The target is a nitroreductase domain-containing protein from Jeotgalibaca.

Target sequence: MEFEKVLIQNHPCERFMDVKLTNAQIESVVKAGQSAPILDDLRENFHIAVIRSERALHLLRDSKKEIPEDLVEEMTAGGPVYFIVSVKDHKLAKESIYLYAGIIMGNMQLQATSIFLGYNFASEQKKVELIDTLELKEKLGIPAEFEPVQILKVGYTEEDIKNRKISHGEVFTKIIS

Starting antibody Fv, numbered sequentially along each chain: VH: QVQLVQSGAEVKKPGSSVKVSCKASGGNINDFVISWVRQAPGQGLEWMGWILPFNGNTNYAQKFQGRVIITADESSNTAYMELNSLKSEDTAVYYCAKNDITISQGGGRLSIGPVDIWGQGTMVTVSS VL: DIVLTQTPLSLPVSLGDQASISCRSSQSLLYSNGNTYLHWYLQKPGQSPKLLIYKVSNRASGVPDRFSGSGSGTDFTLKISRVEAEDLGVYFCSQRFNSLRLTFGAGTKLELK

Computed backbone of the complex, before any changes:
């Protein structure tokens, strides 16, 4: 997809199909996040967890319920893949860390759109807060020193890809000549 | 004209396994979603699972998870459903059915039609 | 999980009667693209199911115009304007909202009085 269309067609989707993403599709989204122009001394302050197993997704959806005995650890989920972006605190660069986390998330969502997949952010603050426990981070492969910031879902969808109507001037802008 | 032709009726003992075939003609199974649905005598329709033959993706109903295996063989244009550890409650007619699937834009987009063609059904009787 | 509830479970009729069959979903089936993936099937005695109506109101190829579907959101209806002998059998509603997983109603048996 041409980049101009990616910017216009960048709509979150509400519904995902029960179809597995390929390794290539997942890697493409991860590489887009990894391509963020992070300063050399801050690169170790970011973590991307890719959640594609049925067991791990079951924990994210319904952490209070027991994992069914027929779910094996290696069973790949048949729905959207979850990308959890986490940050490690940095005393002197805290604001920069969150700005870069935003760029990582933005690159990943734009890449998903560019390869015609649906995306959405997990809008529920409770899910992000629930992941920020030592026990759940360990089960999801997130190192203890990292704090989850946001969850991106990427998957197949039957929703129409439509151009967004962009209202010019909603972001106040002044050109100084 | 797409047709789905299933293997013949089977009589099985409890604890054994059954494998039912579903051969497509008039179309390529890589262009279909193949679902398996069963119907016990005098009962409604019960979905068991599906396969996307083009990539091997499967999805099973929770009730059958661990007992059902759905596969496809592209070279013979045939899908299969295997149900293990049979019980008397598994006595039913087993159907395969298909949707059309269109894959576009480098594999990023799927378009799914309604389930429109069913096989003739395979009676599986589980008796001691 | 979406549950489809059909009423009635048995519908005795005389030939030439109008018939109406209801299907109620536990949640809205309206997809964000404006489609509703609610379908109707007829299973005649000793036969496999056949598609009658797809996406609420569209007749499948070869289905007579005495069959019509209607509804929105959670409530859907299949109507037969004049029942013929070939219409006897069990009618199922079905859906696949977010998934390739099929859900079926319990069925409505259309039978002679």
């Amino acid at each position: 997809m041409e980049f101009e269309k990616v910017l216009i067609q960048n709509h979150p989707c509400e519904r995902f199909m029960d179809v597995k993403l390929t390794n290539a599709q997942i890697e493409s989204v991860v590489k887009a996040g990894q391509s963020a122009p992070i300063l050399d001394d801050l690169r170790e302050n970011f973590h991307i967890a890719v959640i594609r197993s049925e067991r791990a997704l079951h924990l994210l959806r319904d952490s209070k319920k027991e994992i069914p005995e027929d779910l094996v650890e290696e069973m790949t989920a048949g729905g959207p893949v979850y990308f959890i972006v986490s940050v490690k605190d940095h005393k002197l660069a805290k604001e920069s860390i969150y700005l870069y986390a935003g760029i990582i998330m933005g690159n990943m969502q734009l890449q998903a759109t560019s390869i015609f997949l649906g995306y959405n952010f997990a809008s529920e603050q409770k899910k992000v807060e629930l992941i920020d426990t030592l026990e759940l981070k360990e089960k999801l492969g997130i190192p203890a020193e990292f704090e989850p910031v946001q969850i991106l879902k990427v998957g197949y969808t039957e929703e129409d890809i439509k151009n967004r109507k962009i209202s010019h001037g909603e972001v106040f802008t002044k050109i100084i000549s | 004209q797409v047709q789905l032709v299933q293997s013949g009726a089977e009589v099985k003992k409890p604890g054994s396994s059954v494998k039912v075939s579903c051969k497509a003609s008039g179309g390529n199974i890589n262009d279909f979603v193949i679902s398996w649905v069963r119907q016990a005598p005098g009962q409604g329709l019960e979905w068991m699972g599906w396969i996307l033959p083009f990539n091997g993706n499967t999805n099973y109903a929770q009730k059958f998870q661990g007992r059902v295996i759905i596969t496809a063989d592209e070279s013979s244009n045939t899908a299969y459903m295997e149900l293990n550890s049979l019980k008397s409650e598994d006595t039913a007619v087993y159907y395969c059915a298909k949707n059309d699937i269109t894959i576009s834009q480098g594999g990023g987009r799927l378009s799914i039609g309604p389930v429109d063609i069913w096989g003739q059904g395979t009676m599986v009787t589980v008796s001691s | 999980d979406i549950v489809l509830t059909q009423t009635p479970l048995s519908l005795p009729v005389s030939l030439g009667d109008q018939a109406s069959i209801s299907c109620r979903s536990s949640q809205s089936l309206l997809y964000s693209n404006g489609n509703t993936y609610l379908h109707w099937y007829l299973q005649k005695p000793g036969q496999s199911p056949k598609l009658l109506i797809y996406k609420v109101s569209n007749r499948a190829s070869g289905v007579p115009d005495r069959f019509s579907g209607s509804g929105s959101g959670t409530d859907f209806t299949l109507k037969i304007s004049r029942v013929e002998a070939e219409d006897l059998g069990v009618y199922f509603c079905s859906q696949r909202f977010n998934s390739l997983r099929l859900t079926f109603g319990a069925g409505t048996k259309l039978e002679l009085k």

The structures and binding effects described here, however plausible, are predictions and not measurements.

The first mutant, light-chain Y31E + F97M + L100G, is predicted to bind worse than the starting design, which is retained. Originally, Y31 rests against target R15 and E158, F97 against target R15, and L100 against target M17. The mutant cannot be placed reliably. Lost packing and a new carboxylate near target E158 are both plausible causes.

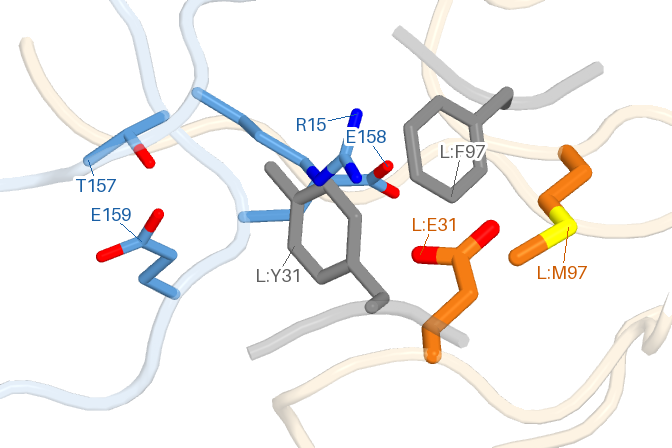
Light-chain Y31E + F97M, with old side chains in gray, new ones in orange, and target R15, T157, E158 and E159 in blue. Each close-up shows one of several predicted models, with close polar atoms joined by dashes; the description keeps to bonds found in a majority of the models.

Heavy-chain S104G + G107R gives a predicted gain and becomes the best design so far. S104 has no stable target contact, and G104 only grazes target F116. The backbone of G107 hydrogen-bonds to target Y156, whereas R107 finds no lasting partner. These contacts do not explain the gain.

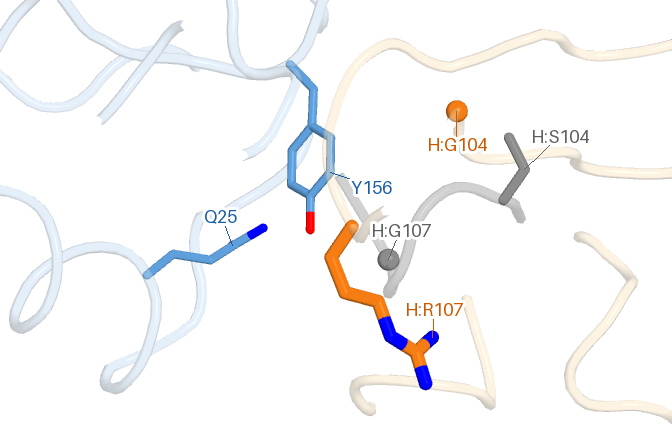
Heavy-chain S104G + G107R with target Q25 and Y156.

Heavy-chain F54K + L110R with light-chain S32M ranks far lower. F54 only brushes target Y156, but L110 packs against target M17, Y156 and E158, and S32 hydrogen-bonds to target E159. No dependable pose emerges. Placing a charge in the leucine's largely nonpolar site may be costly, although that edit is not isolated.

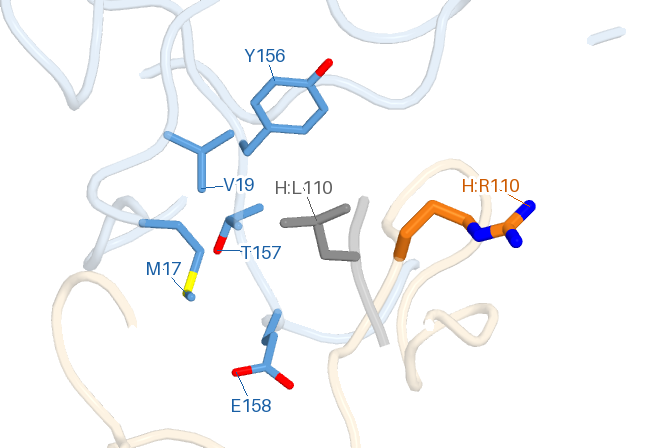
Heavy-chain L110R, overlaid on the earlier pose, with target M17, Y156 and E158.

Heavy-chain I112F is computed to be favorable and is carried forward. Phenylalanine keeps the isoleucine's packing and backbone hydrogen bond with target E158 and also reaches target M17, suggesting a useful aromatic–methionine contact. The pose shifts as well: heavy-chain L52 and N55 engage target Y156 and heavy-chain N57 meets target T22, while hydrogen bonds to target D18 and E159 and a contact with target F116 are lost.

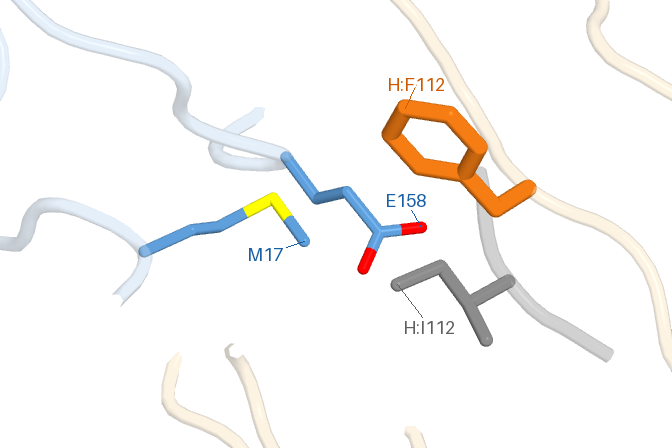
Heavy-chain I112F with target M17 and E158.

Combining heavy-chain Q105R with light-chain N98R produces a predicted loss. Q105 has no persistent contact here, and R105 merely skims target F116. R98 preserves the backbone hydrogen bond to target D18 but gives up the asparagine's packing against target M17, which may account for the decline.

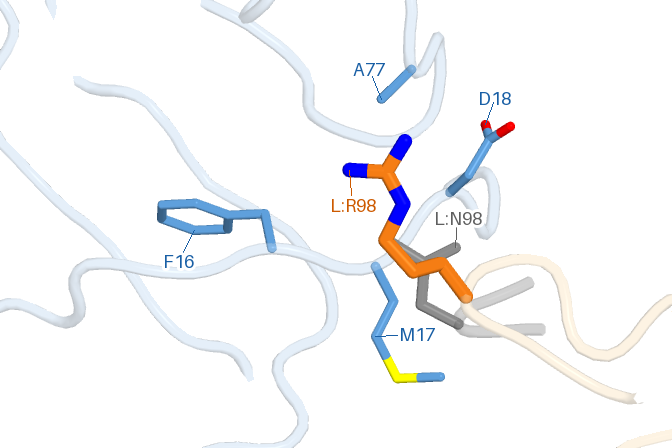
Light-chain N98R with target F16, M17 and D18.

Heavy-chain N55Q + I103D with light-chain Y31F is predicted to bind far worse. In the best design so far, N55 contacts target T22 and hydrogen-bonds to target Y156, I103 lies against target F116, and Y31 makes only glancing contacts. The mutant's placement is uncertain, but a longer amide could misalign the hydrogen bond, and aspartate is a poor partner for a phenyl ring.

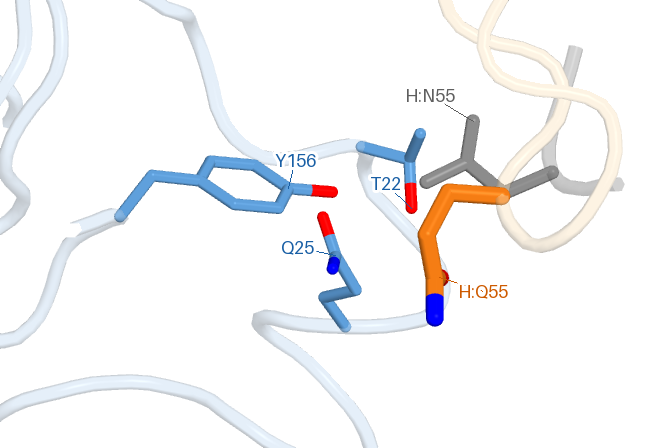
Heavy-chain N55Q with target T22, Q25 and Y156.

Heavy-chain N57E + F112Y is computed to be strongly unfavorable. N57 hydrogen-bonds to the backbone of target K20 and sits against target T22, while F112 covers target M17 and E158. Without a reliable pose the cause is unclear, though glutamate is longer than asparagine and cannot replace it as a hydrogen-bond donor.

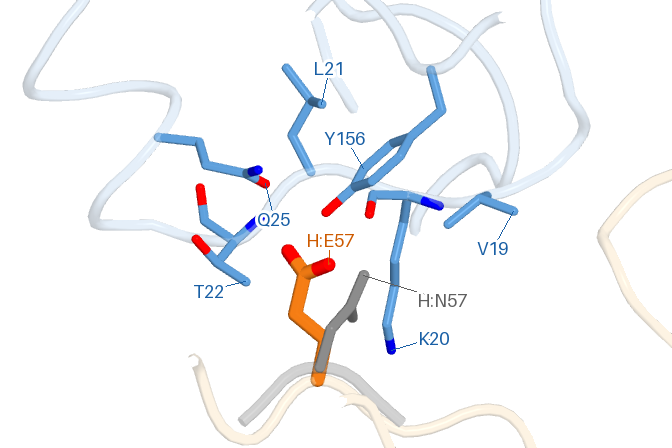
Heavy-chain N57E, overlaid on the earlier pose, with target K20, T22 and Y156.

Heavy-chain N57E + S111Y with light-chain Y31H brings a large predicted loss. S111 and Y31 touch the target only lightly, around E158, and the mutant settles into no clear pose. Sharing N57E with the preceding mutant points to the bond with the target K20 backbone, without proving it responsible.

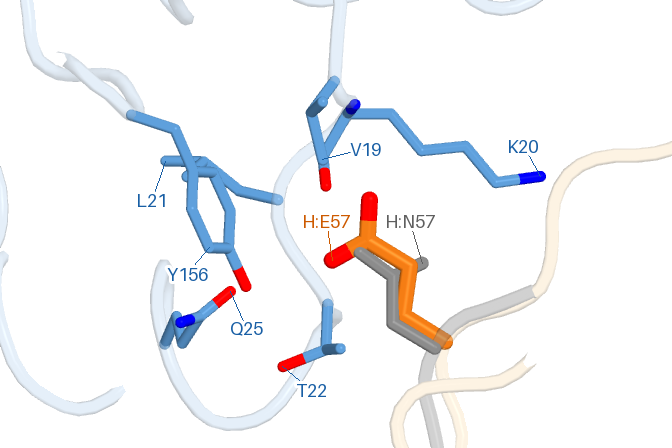
Heavy-chain N57E in this mutant, superposed on the earlier pose, with target V19, K20 and T22.

Heavy-chain I103L with light-chain S99Y ranks far below the best design so far. Beforehand, I103 contacts target F116 and S99 fits against target D18; the new contacts cannot be assigned with confidence. Tyrosine may be too bulky for the serine's site, although the altered branching of leucine could also matter.

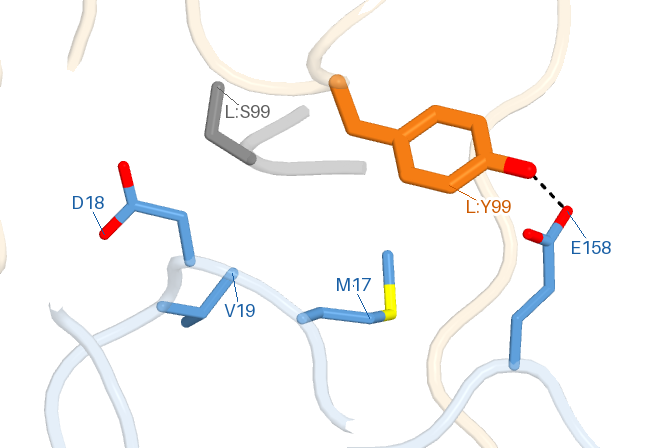
Light-chain S99Y with target M17, D18 and V19.

On its own, heavy-chain N57A is predicted to be strongly deleterious. Alanine loses the hydrogen bond to the target K20 backbone and scarcely reaches target K20 or T22. This single edit suggests that the asparagine side chain anchors CDR-H2 to this target loop.

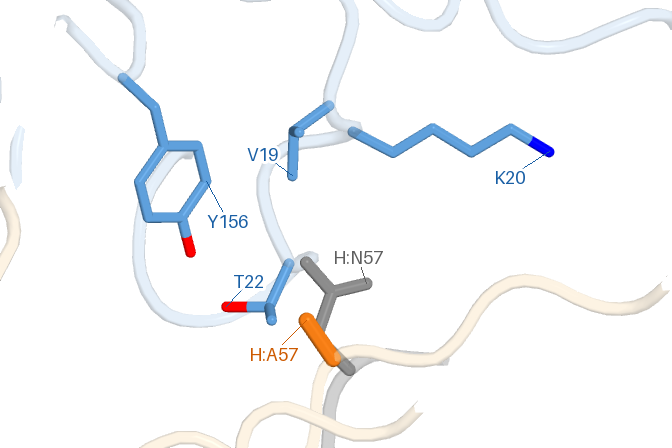
Heavy-chain N57A with target V19, K20, T22 and Y156.

Heavy-chain F54R + N55D + R107G is predicted to bind better and becomes the best design so far. Where F54 has no stable contact, R54 lies against target F116, possibly in a cation–π interaction. D55 keeps the hydrogen bond to target Y156 and packs against that residue instead of target T22. R107G restores the starting glycine at a position making only faint contacts. No one edit can be credited, and all three are kept.

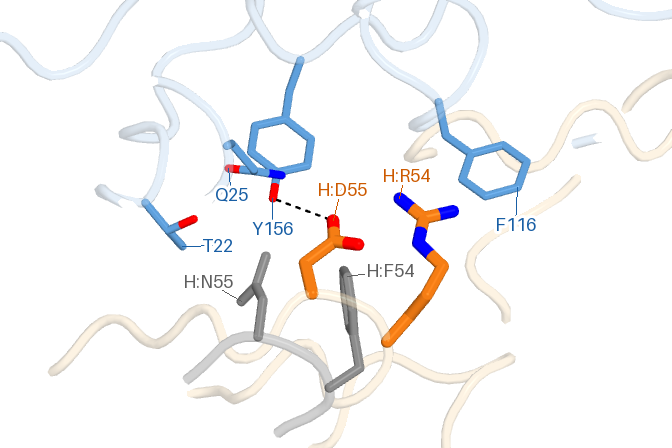
Heavy-chain F54R + N55D with target T22, F116 and Y156.

A large predicted loss follows from heavy-chain N57R. The asparagine now bridges the target K20 backbone and target Y156 through hydrogen bonds while resting on target T22. The mutant yields no trustworthy pose, probably because a long, charged side chain cannot reproduce this compact arrangement.

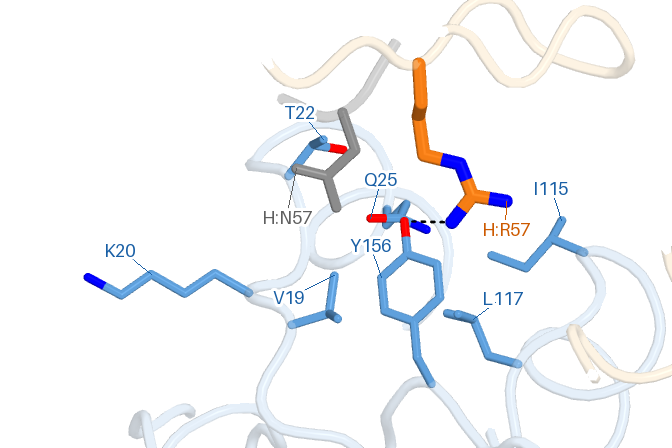
Heavy-chain N57R with target K20, T22, L117 and Y156.

Heavy-chain G108E + R109Y with light-chain S32G is computed to be highly unfavorable. Before the edits, R109 packs against target F116 and I161, while G108 and S32 are peripheral. None of the replacements holds a contact. The pose also moves, separating heavy-chain L110 from target M17 and light-chain Y31 from target R15 and E158, so the cost appears to spread beyond the edited sites.

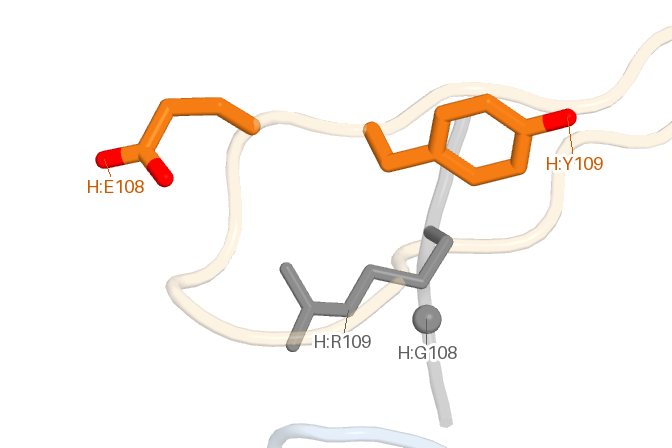
Heavy-chain G108E + R109Y, with the old binder overlaid on the new pose and no target residue close enough to draw.

Heavy-chain W50Y + N57S + S111L ranks much lower. Y50 loosens the tryptophan's packing against target V19, and S57 makes neither of the asparagine's hydrogen bonds, perhaps being too short. Heavy-chain R54 and L110 also lose their packing. New contacts, including that of L111 with target E158, apparently do not compensate.

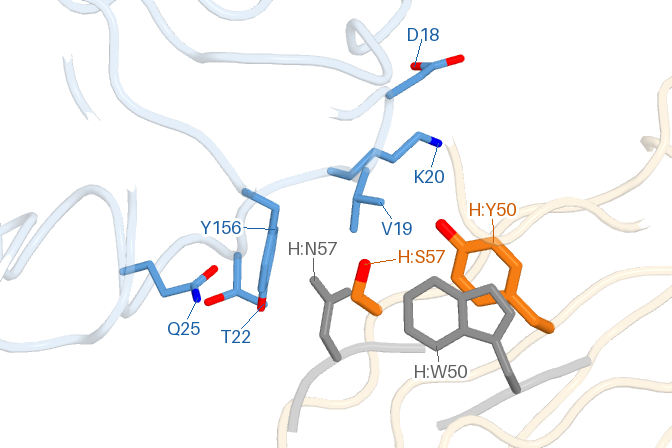
Heavy-chain W50Y + N57S with target D18, V19, K20 and T22.

Heavy-chain D55S + N57A + F112Y is predicted to bind worse. S55 still hydrogen-bonds to target Y156 but no longer packs against it, and Y112 retains contact with target M17 and E158. A57 forfeits both hydrogen bonds, a likely cause given the result for N57A alone. Heavy-chain R54 and L110 again lose their packing, although CDR-H3 gains hydrogen bonds to target Q9 and H11.

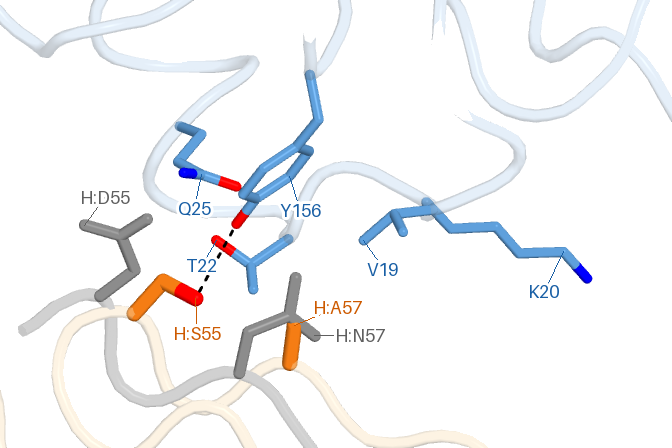
Heavy-chain D55S + N57A with target K20, T22 and Y156.

For heavy-chain D55M + R109L + L110S, the predicted loss is large. The edits replace the side chains through which D55 bonds to target Y156, R109 meets target F116 and I161, and L110 covers target M17 and Y156. The complex is not modelled with confidence, and any of the three could contribute.

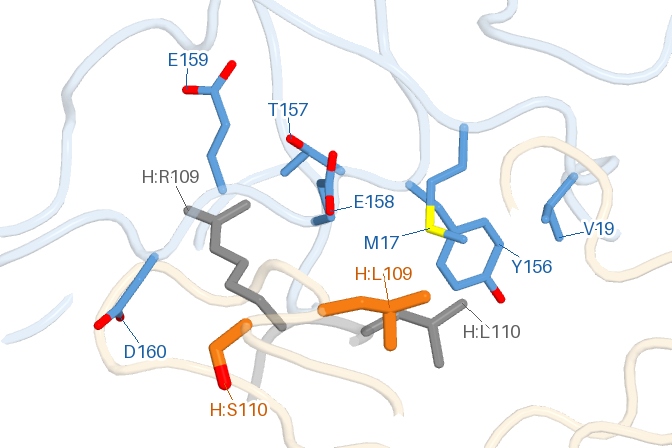
Heavy-chain R109L + L110S with target M17, Y156, T157 and E158.

Heavy-chain L110S alone is predicted to bind far worse. Leucine supplies a nonpolar surface to target M17 and Y156, which a small polar serine presumably cannot match, and no reliable pose remains. This edit could by itself account for the preceding result.

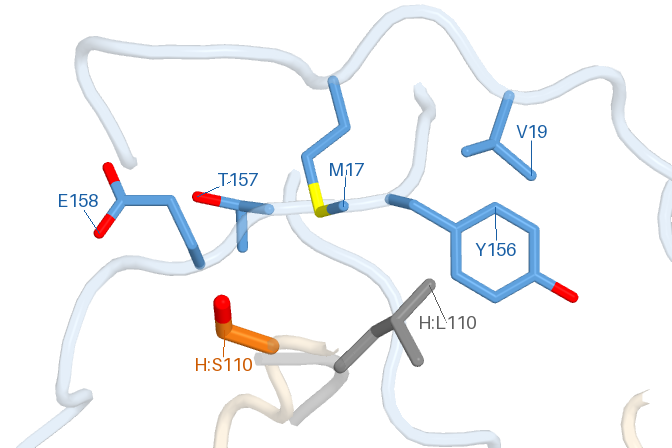
Heavy-chain L110S, overlaid on the earlier pose, with target M17, V19 and Y156.

The best design overall carries heavy-chain F54R + N55D + S104G + I112F and an unchanged light chain. It is predicted to bind far better than the starting design, and its interface is modelled with confidence.

Final sequence: VH: QVQLVQSGAEVKKPGSSVKVSCKASGGNINDFVISWVRQAPGQGLEWMGWILPRDGNTNYAQKFQGRVIITADESSNTAYMELNSLKSEDTAVYYCAKNDITIGQGGGRLSFGPVDIWGQGTMVTVSS VL: DIVLTQTPLSLPVSLGDQASISCRSSQSLLYSNGNTYLHWYLQKPGQSPKLLIYKVSNRASGVPDRFSGSGSGTDFTLKISRVEAEDLGVYFCSQRFNSLRLTFGAGTKLELK

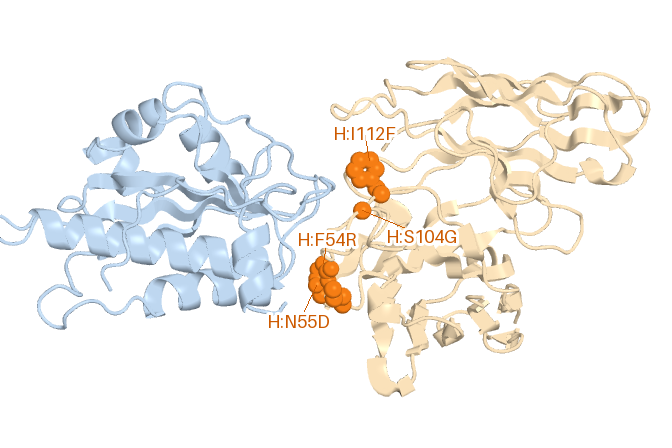
The final complex, with the target in pale blue, the binder in pale orange and side chains that differ from the start as orange spheres.

The predictions favor a binder that combines short polar side chains near target K20, T22 and Y156 with hydrophobic packing around target M17. Single edits give the clearest support at three heavy-chain positions: asparagine at 57 to bond with the target K20 backbone and Y156, leucine at 110 to cover target M17 and Y156, and phenylalanine rather than isoleucine at 112 to span target M17 and E158.

Support elsewhere comes only from combined edits. On the heavy chain, it favors arginines at 54 and 109 against target F116, aspartate at 55 beside target Y156, and tryptophan at 50 over target V19. On the light chain, it favors tyrosine at 31 against target R15 and E158, a small residue at 99 beside target D18, and leucine at 100 on target M17.

The predictions argue most consistently against shortening or charging heavy-chain N57 and against making heavy-chain L110 polar or charged. Every mutant that alters either residue ranks lower, even when it gains contacts elsewhere.